The starting design is a nanobody (VHH) of 123 residues, directed at a STAS-like domain-containing protein from Staphylococcaceae.

Target: MVRKKTLVVSEYVDGFVYNKQGDIIYNEISRILLNNEAVEISLENVNVVTSSFLNSAFVRFTDYLTFNEFKQKLIFKNGQPHVINMIKDRIIFAYQSNSKKIVKR

Starting binder: QVQLVESGGGLVQAGGSLRLSCAASGRTSSIKAMAWFRQAPGKEREFVAAVSRRGSTIYADSVKGRFTISRDNAKNTVFLQMNSLKPEDTAVYYCAAITSDSGILTVGGVAYWGQGTQVTVSS

Co-folded model of the target and the binder:
């Protein structure tokens, strides 16, 4: 399967604060993934985000995908560095929390 | 090791309803999500619906609005309420489970399968 779809977040929602806004994005991504396609998630004009939005829109997929599948199928583009870093950090944390491994520092 | 046992399949008239159950046993604490897939004669196994440990759901477009997936967290049991059944819903329905090392949205990513239960919808 080679097809990718582009989803421009700011075209679907006018803010990035509430769970309901995240749910809209979640549903659109789910539709693409179920067609066995990857999604390029464009974060242009996404300046300020909350944990609630990121959890509802993106982090929920960590319950359904391996880390490798997530990286291959959810591709983030056009985001400001701080937004991209917030997303990456939360995704990594979610996969670590799915593991019951005890990690010593 | 996780074992999945489906029940509730059968023969039903178009427009009717069925409720499928899938009970998980064994090392169930590792399960992140459970799902239903189906396979019609001559077709590849396809995703139907999934529910995560945290209660999030995903539905295939073909069943959205007609099917409802739910889970009983205490018993690691997932249900599929199938309403407004069509002949096109005729298939073997498979319960699926994923762990941290597996995915649920594709057949190849599923960690554990049930043996399947037949649903036949007559016109």
């Amino acid at each position: 399967m080679v097809r990718k779809k582009t989803l421009v977040v700011s075209e679907y929602v006018d803010g990035f604060v509430y769970n309901k806004q995240g749910d809209i994005i979640y549903n659109e991504i789910s539709r693409i993934l179920l067609n066995n396609e990857a999604v390029e998630i464009s974060l242009e004009n996404v300046n300020v985000v909350t944990s609630s939005f990121l959890n509802s829109a993106f982090v929920r997929f960590t319950d359904y995908l391996t880390f490798n599948e997530f990286k291959q199928k959810l591709i983030f583009k056009n985001g400001q560095p701080h937004v991209i870093n917030m997303i990456k950090d939360r995704i990594i944390f979610a996969y670590q929390s799915n593991s019951k491994k005890i990690v010593k520092r | 090791q996780v074992q999945l046992v489906e029940s509730g399949g059968g023969l039903v008239q178009a427009g009717g309803s069925l409720r499928l159950s899938c009970a998980a046993s064994g090392r169930t604490s590792s399960i992140k999500a459970m799902a239903w897939f189906r396979q019609a004669p001559g077709k590849e196994r396809e995703f139907v619906a999934a529910v995560s440990r945290r209660g999030s759901t995903i539905y295939a477009d073909s069943v959205k609005g007609r099917f409802t997936i739910s889970r009983d967290n205490a018993k690691n049991t997932v249900f599929l309420q199938m309403n407004s059944l069509k002949p096109e819903d005729t298939a073997v329905y498979y319960c699926a489970a994923i762990t941290s090392d597996s995915g649920i949205l594709t057949v190849g990513g599923v960690a554990y399968w049930g043996q399947g239960t037949q649903v036949t919808v007559s016109s």

Every structure here is a computer model, and every binding verdict is a prediction from such a model, with nothing measured. Numbering runs sequentially along each chain, not by an antibody scheme.

The nanobody sits on a mostly helical surface centered on target Y64, which is surrounded by binder A33, A50, S52, S56, I58, I98, I104 and L105. Beside it, target D63 takes a hydrogen bond from binder S52 and a salt bridge from R54. In the framework, F47 leans on target L34 and D61 pairs with target R31. This design is the first reference, and any variant predicted to beat the reference replaces it.

## Trial 1: K32N/I58L/D101R

K32 in CDR1 lies against target D63 and hydrogen-bonds to the backbone of target T62 and L65. I58 in CDR2 contacts target Y26, L34 and Y64, while D101 in CDR3 grazes target T66.

The predicted effect on binding is positive, and all three swaps carry forward. N32 keeps the D63 contact without the hydrogen bonds, L58 trades target Y26 for target S30, and R101 stays peripheral. Binder L105 also reaches target K73. These contacts don't reveal which swap helps.

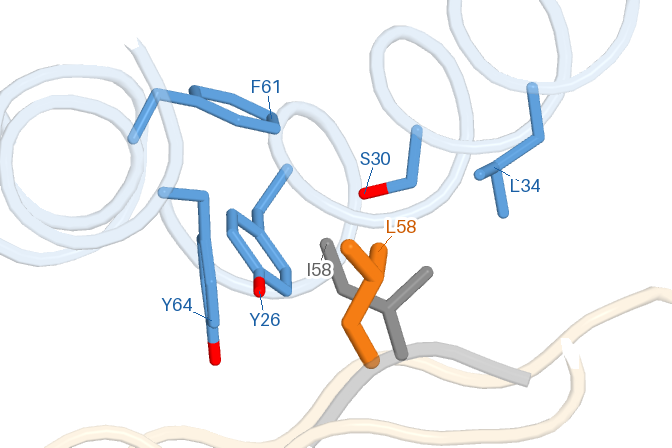
I58L beside target Y26, S30, L34, F61 and Y64, with the old side chain gray, the new one orange and target residues blue. Dashes in these pictures mark polar contacts in a single prediction; the description keeps to bonds found in a majority of the models.

## Trial 2: I98T

I98 in CDR3 now only brushes target D63. Threonine is also branched, but smaller and polar.

I98T leaves a weaker predicted binder, so it is dropped. T98 has no lasting target contact. Binder L105 gains target Y64 but loses K73, A33 comes off target Y64, and S56 comes off target R60. The cost may be indirect, through the way neighboring loops settle.

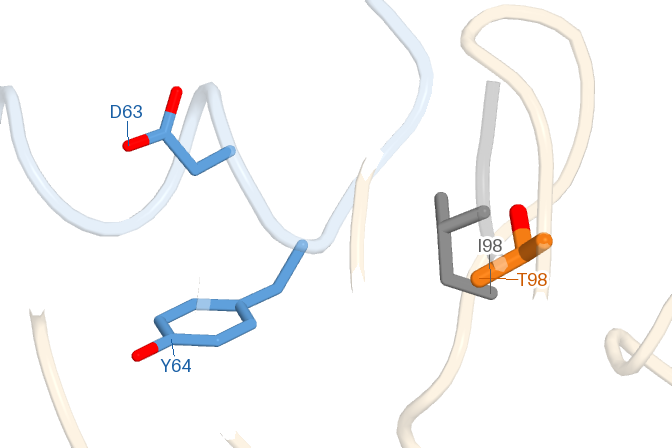
I98T with target D63 and Y64.

## Trial 3: I98G/I104V

I98, with its faint contact to target D63, loses its side chain altogether. I104, also in CDR3, rests on target Y64 and shares a backbone-to-backbone hydrogen bond with it.

Predicted affinity stands above that of the reference, and both swaps are kept. G98 makes no regular contact, and V104 preserves both interactions with Y64. Binder L105 gains target L34 and Y64 while leaving K73, T106 meets target N36, and D61 slips off target R31. CDR3 may be seating better, but since threonine at 98 hurts, simply shrinking that residue is not the explanation.

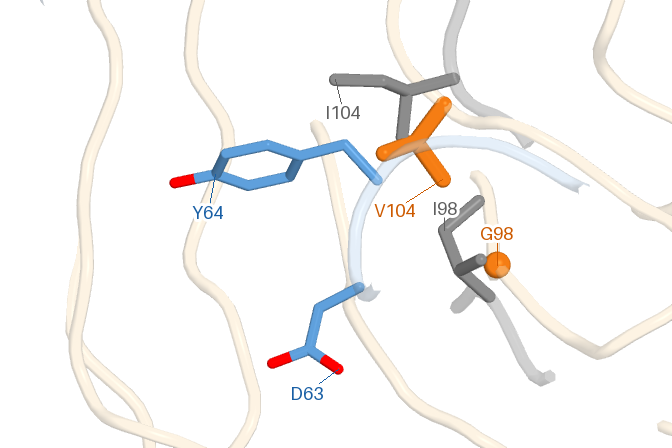
I104V and I98G next to target D63 and Y64.

## Trial 4: L105F/G109Q

Both positions are in CDR3. L105 fits among target L33, L34, Y64 and L65, and G109 just reaches target E69.

The swaps leave the modeled hold on the target looser, and neither is kept. F105 adds target F61 and Q109 settles against E69. However, binder T57 loses its backbone hydrogen bond to target Y64, L58 exchanges target Y26 for L34, and T106 leaves target N36. Extra contact in CDR3 seems to come at the expense of CDR2.

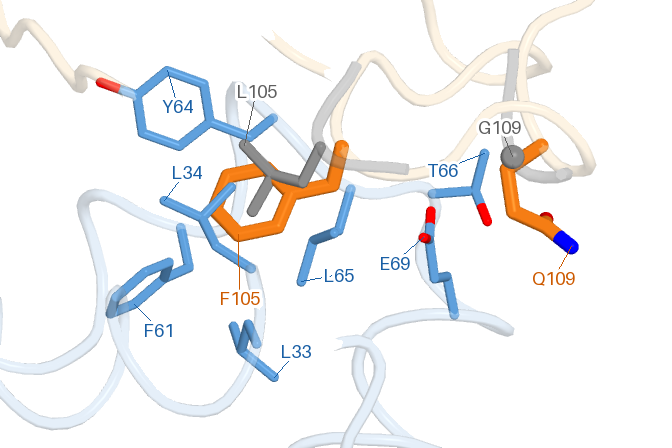
L105F and G109Q with target L33, L34, F61, Y64, L65 and E69.

## Trial 5: S30T/G103Y

Binder S30 in CDR1 skims target K101. G103 in CDR3 sits close to target Y64, L65, T66 and E69, touching each only lightly.

The complex shows sharply impaired predicted binding, so the reference stays. T30 makes no stable contact. Y103 lies against L65 and E69, but neighboring V104 loses both its hydrogen bond and its packing with Y64, and N32 leaves target D63. A salt bridge from binder D61 to target R31 doesn't compensate. Plausibly glycine lets this loop approach more closely than tyrosine can, though S30T may contribute.

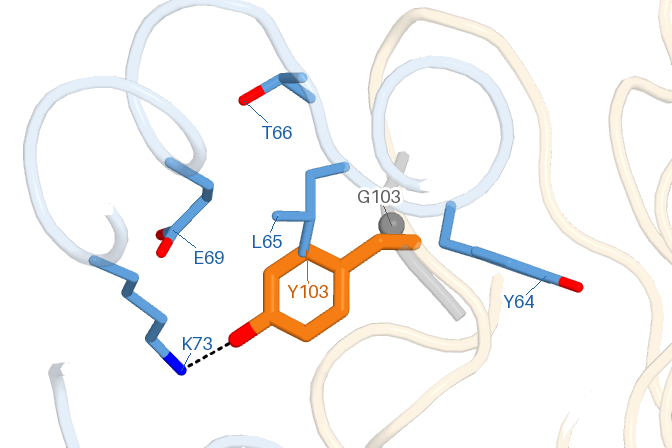
G103Y beside target Y64, L65, T66, E69 and K73.

## Trial 6: N32S

N32 in CDR1 rests against target D63, and this swap shortens it.

The computed effect on binding is about neutral, and N32 stays. S32 keeps the contact and adds a hydrogen bond to the D63 backbone. Either small polar residue appears to serve, perhaps because the new bond merely replaces one to water.

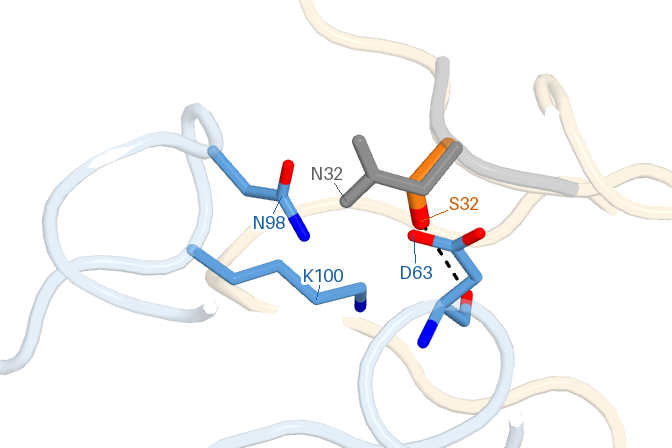
N32S near target D63, N98 and K100.

## Trial 7: V51L/R101K/L105F

V51 in CDR2 has only glancing contact with target Y64, as R101 does with target T66. L105 occupies the hydrophobic patch of target L33, L34, Y64 and L65.

The three swaps leave a weaker binder in the model and are discarded. L51 and K101 remain marginal, F105 loses Y64, and binder R54 gains a hydrogen bond to target T62. As in trial 4, T57 loses its bond to target Y64, L58 leaves target Y26, and T106 leaves target N36. That repetition points to the bulk of the shared phenylalanine, although it is never tested alone.

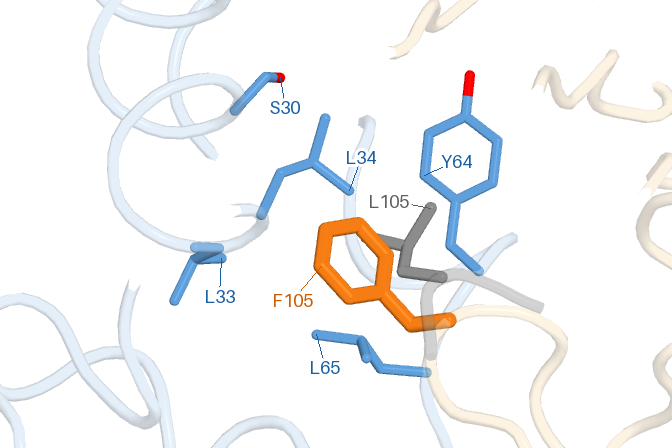
L105F with target S30, L33, L34, Y64 and L65.

## Trial 8: S30E/A33N/L58F

Binder S30 is at the fringe, near target K101. A33 in CDR1 touches target Y64, and L58 contacts both target Y26 and Y64.

Predicted affinity falls far below the reference, and the set is rejected. The model cannot place this variant reliably, so there are no new contacts to read. Crowding around Y64 by asparagine, phenylalanine or both is a reasonable guess.

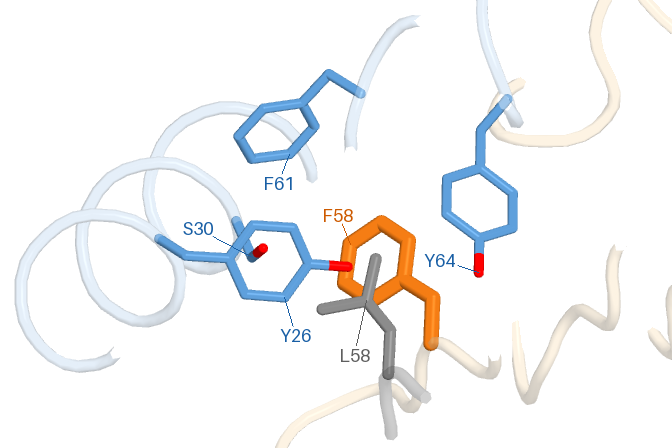
L58F among target Y26, S30, F61 and Y64.

## Trial 9: A33R/T57H/G109V

A33 lies against target Y64, and T57 in CDR2 makes backbone hydrogen bonds to target Y26 and Y64. G109 is just within reach of target E69.

The predicted hold becomes much looser, and nothing carries forward. H57 keeps both bonds and V109 stays marginal. R33 retains Y64 and bonds to the backbone of target D63, and binder S52, R54 and S56 gain hydrogen bonds too. Meanwhile N32 leaves D63, S52 leaves Y64, and S56 loses its bond to target R60. A long arginine in alanine's space may be distorting the fit beyond what the new bonds repay.

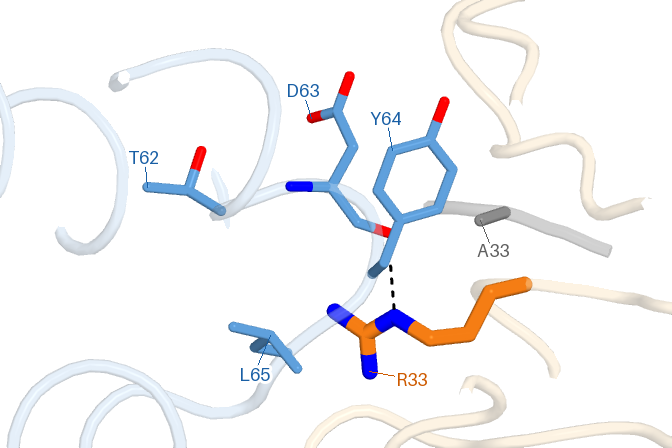
A33R beside target T62, D63, Y64 and L65.

## Trial 10: L58Y

L58 touches target Y26 and Y64, and this swap brings a third tyrosine to that spot.

The complex shows severely impaired predicted binding, with no trustworthy placement of the binder, so L58 stays. Because the swap comes alone, the loss belongs to position 58. The ring is probably too large or rigid for the space, which would also fit the phenylalanine in trial 8.

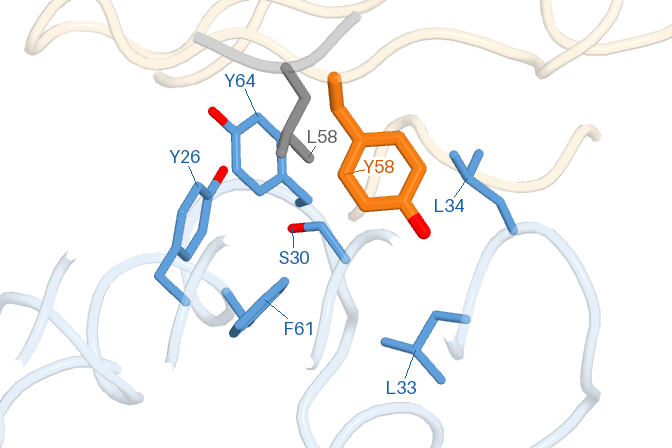
L58Y with target Y26, S30, L33, L34, F61 and Y64.

## Trial 11: S30A/S102L

Binder S30 grazes target K101, and S102 in CDR3 grazes target T66. Both swaps remove a hydroxyl.

The predicted effect is strongly negative, and the pair is dropped. A30 has no consistent contact and L102 remains marginal. Binder N32 loses target D63 and L105 loses target L33 and L34, while S52 bonds to D63 and D61 pairs with target R31. The serines' own contacts don't explain so large a loss, but one or both may support loop shape.

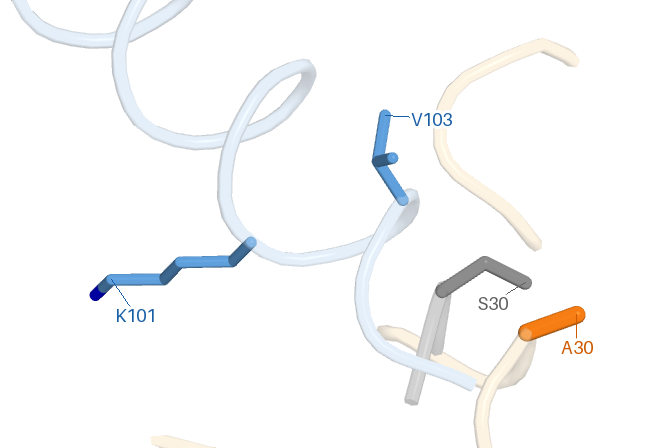
S30A near target K101 and V103.

## Trial 12: L58S/V104M

L58 contacts target Y26 and Y64. V104 lies on Y64 and hydrogen-bonds to it through the backbone.

These swaps leave a far weaker predicted binder with no dependable docked position, and they are not kept. Serine would strip hydrophobic cover from the tyrosines, while methionine puts a longer, flexible chain where a branched one fits. Either could be responsible.

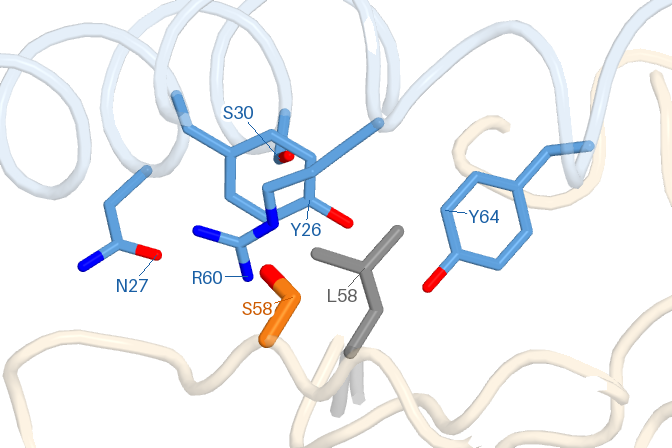
L58S with target Y26, N27, S30, R60 and Y64.

## Trial 13: L58I

L58, against target Y26 and Y64, returns to the starting residue, with the same size but different branching.

Predicted affinity rises above the reference, and I58 carries forward. It touches target Y26, S30, L34 and Y64 together, which apparently outweighs binder L105 losing target L33 and L34, and T106 losing target N36. Branching next to the backbone seems to suit this space. In hindsight, the gain in trial 1 probably comes from K32N, D101R or both.

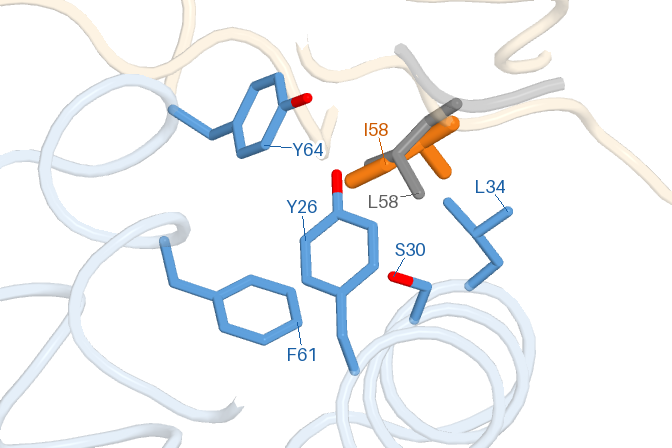
L58I among target Y26, S30, L34, F61 and Y64.

## Trial 14: S30I/A50W

Binder S30 has no regular target contact in the new reference. A50 in CDR2 sits directly against target Y64.

The modeled hold is far looser, no convincing complex emerges, and both swaps are discarded. Tryptophan most likely takes up room that Y64 needs. Still, each trial that changes binder S30 has fared badly, so that swap cannot be cleared.

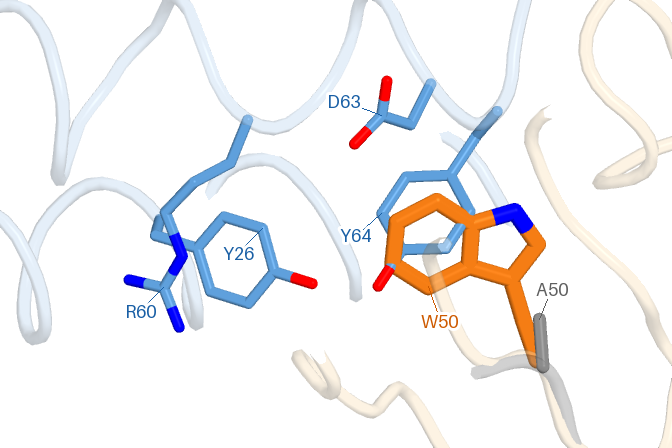
A50W laid onto the reference pose, with target Y26, R60, D63 and Y64.

## Trial 15: S29A

S29 in CDR1 makes only fleeting contact with target K101.

Predicted binding is essentially unchanged, and S29 stays. Alanine brushes K101 in the same way, which suggests that the hydroxyl contributes little.

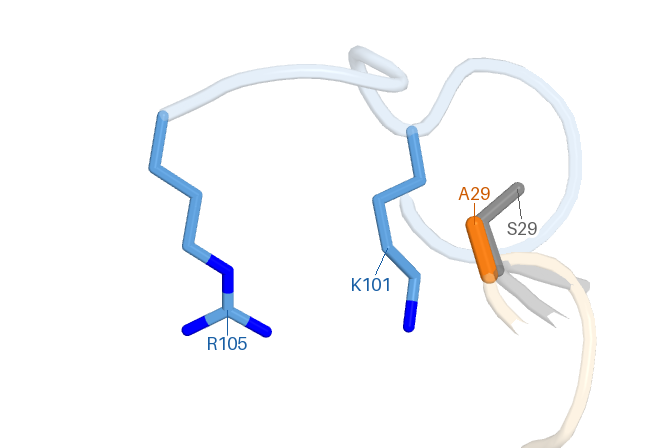
S29A near target K101 and R105.

## Trial 16: R101Q

Binder R101 sits at the rim, just touching target T66. Glutamine removes its charge.

The predicted effect is roughly neutral, so R101 remains. Q101 is equally peripheral. Binder L105 regains target L33 and L34 and T106 regains target N36, while S56 loses its bond to target R60. A positive charge seems unnecessary here, so any benefit of D101R may lie in removing the aspartate.

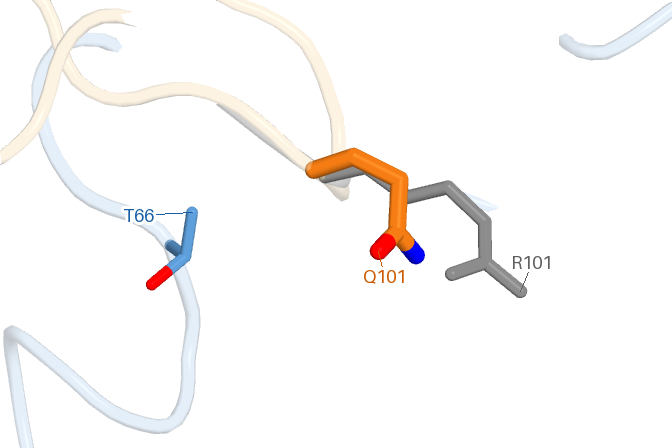
R101Q beside target T66.

## Trial 17: G26D/S56E/I58Q

G26 in CDR1 stays clear of the target. S56 in CDR2 hydrogen-bonds to target R60 and, through its backbone, to target Y64. I58 spans target Y26, S30, L34 and Y64.

The swaps leave a much weaker predicted binder that the model cannot position with confidence, and all are dropped. Glutamine puts a polar amide into a largely hydrophobic spot, and glutamate may be too long for 56 despite the nearby arginine. The blame can't be divided among the three.

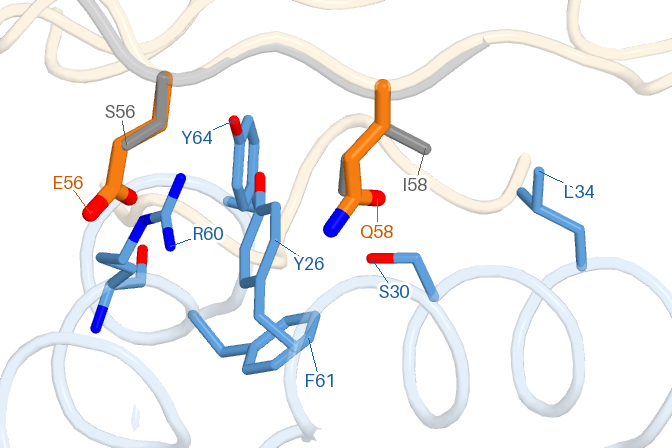
I58Q and S56E laid onto the reference pose, with target Y26, S30, L34, R60, F61 and Y64.

## Trial 18: S100G

S100 in CDR3 lightly brushes target T66.

Predicted affinity stands about level with the reference, and S100 is retained. Glycine keeps the same faint contact, so this side chain appears to add little.

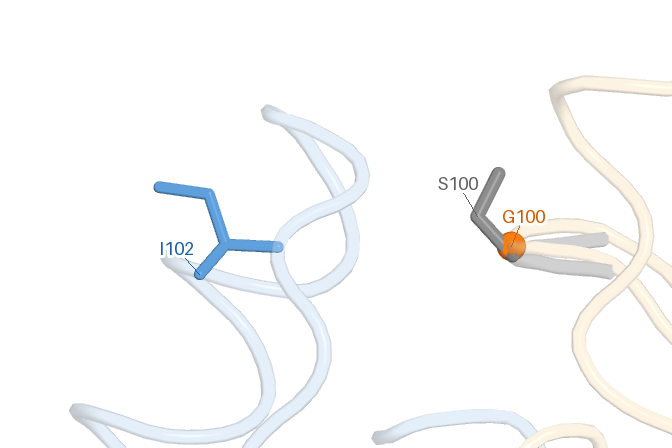
S100G with target I102.

## What the predictions favor

The best design comes from trial 13. It differs from the start by K32N/I98G/D101R/I104V and is predicted to bind far better, with a confidently modeled interface.

Final binder: QVQLVESGGGLVQAGGSLRLSCAASGRTSSINAMAWFRQAPGKEREFVAAVSRRGSTIYADSVKGRFTISRDNAKNTVFLQMNSLKPEDTAVYYCAAGTSRSGVLTVGGVAYWGQGTQVTVSS

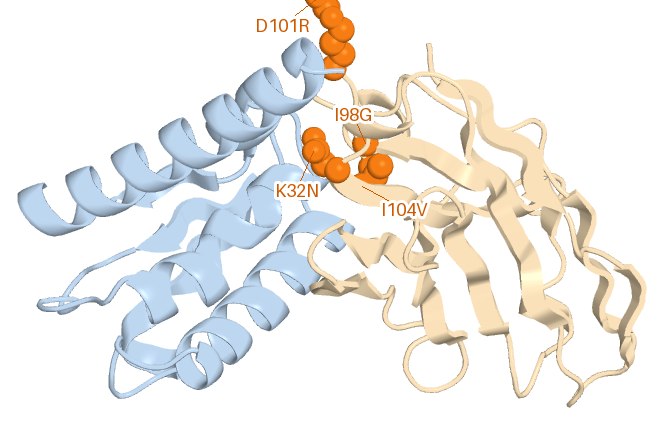
The whole final complex, with the target pale blue, the binder pale orange and side chains that differ from the start as orange spheres.

The predictions favor a close, mostly aliphatic enclosure of target Y64. That means small residues at binder 33, 50 and 52, valine at 104 and leucine at 105, with backbone hydrogen bonds from 56, 57 and 104. Position 58 has the clearest preference: isoleucine beats leucine, tyrosine fails, and so do the combinations containing phenylalanine, serine or glutamine.

Around that core, target D63 takes salt bridges from binder R53 and R54, with a small polar residue at 32 alongside. Binder S56 bonds to target R60, and F47 covers target L34. Binder positions 29, 100 and 101 tolerate the modest single swaps tried.

The models disfavor threonine at 98 and, on evidence from combined swaps only, added bulk at 33, 50, 103 or 105 and changes to binder S30 or S102. Extra hydrogen bonds or salt bridges do not rescue variants that disturb the fit around target D63 and Y64.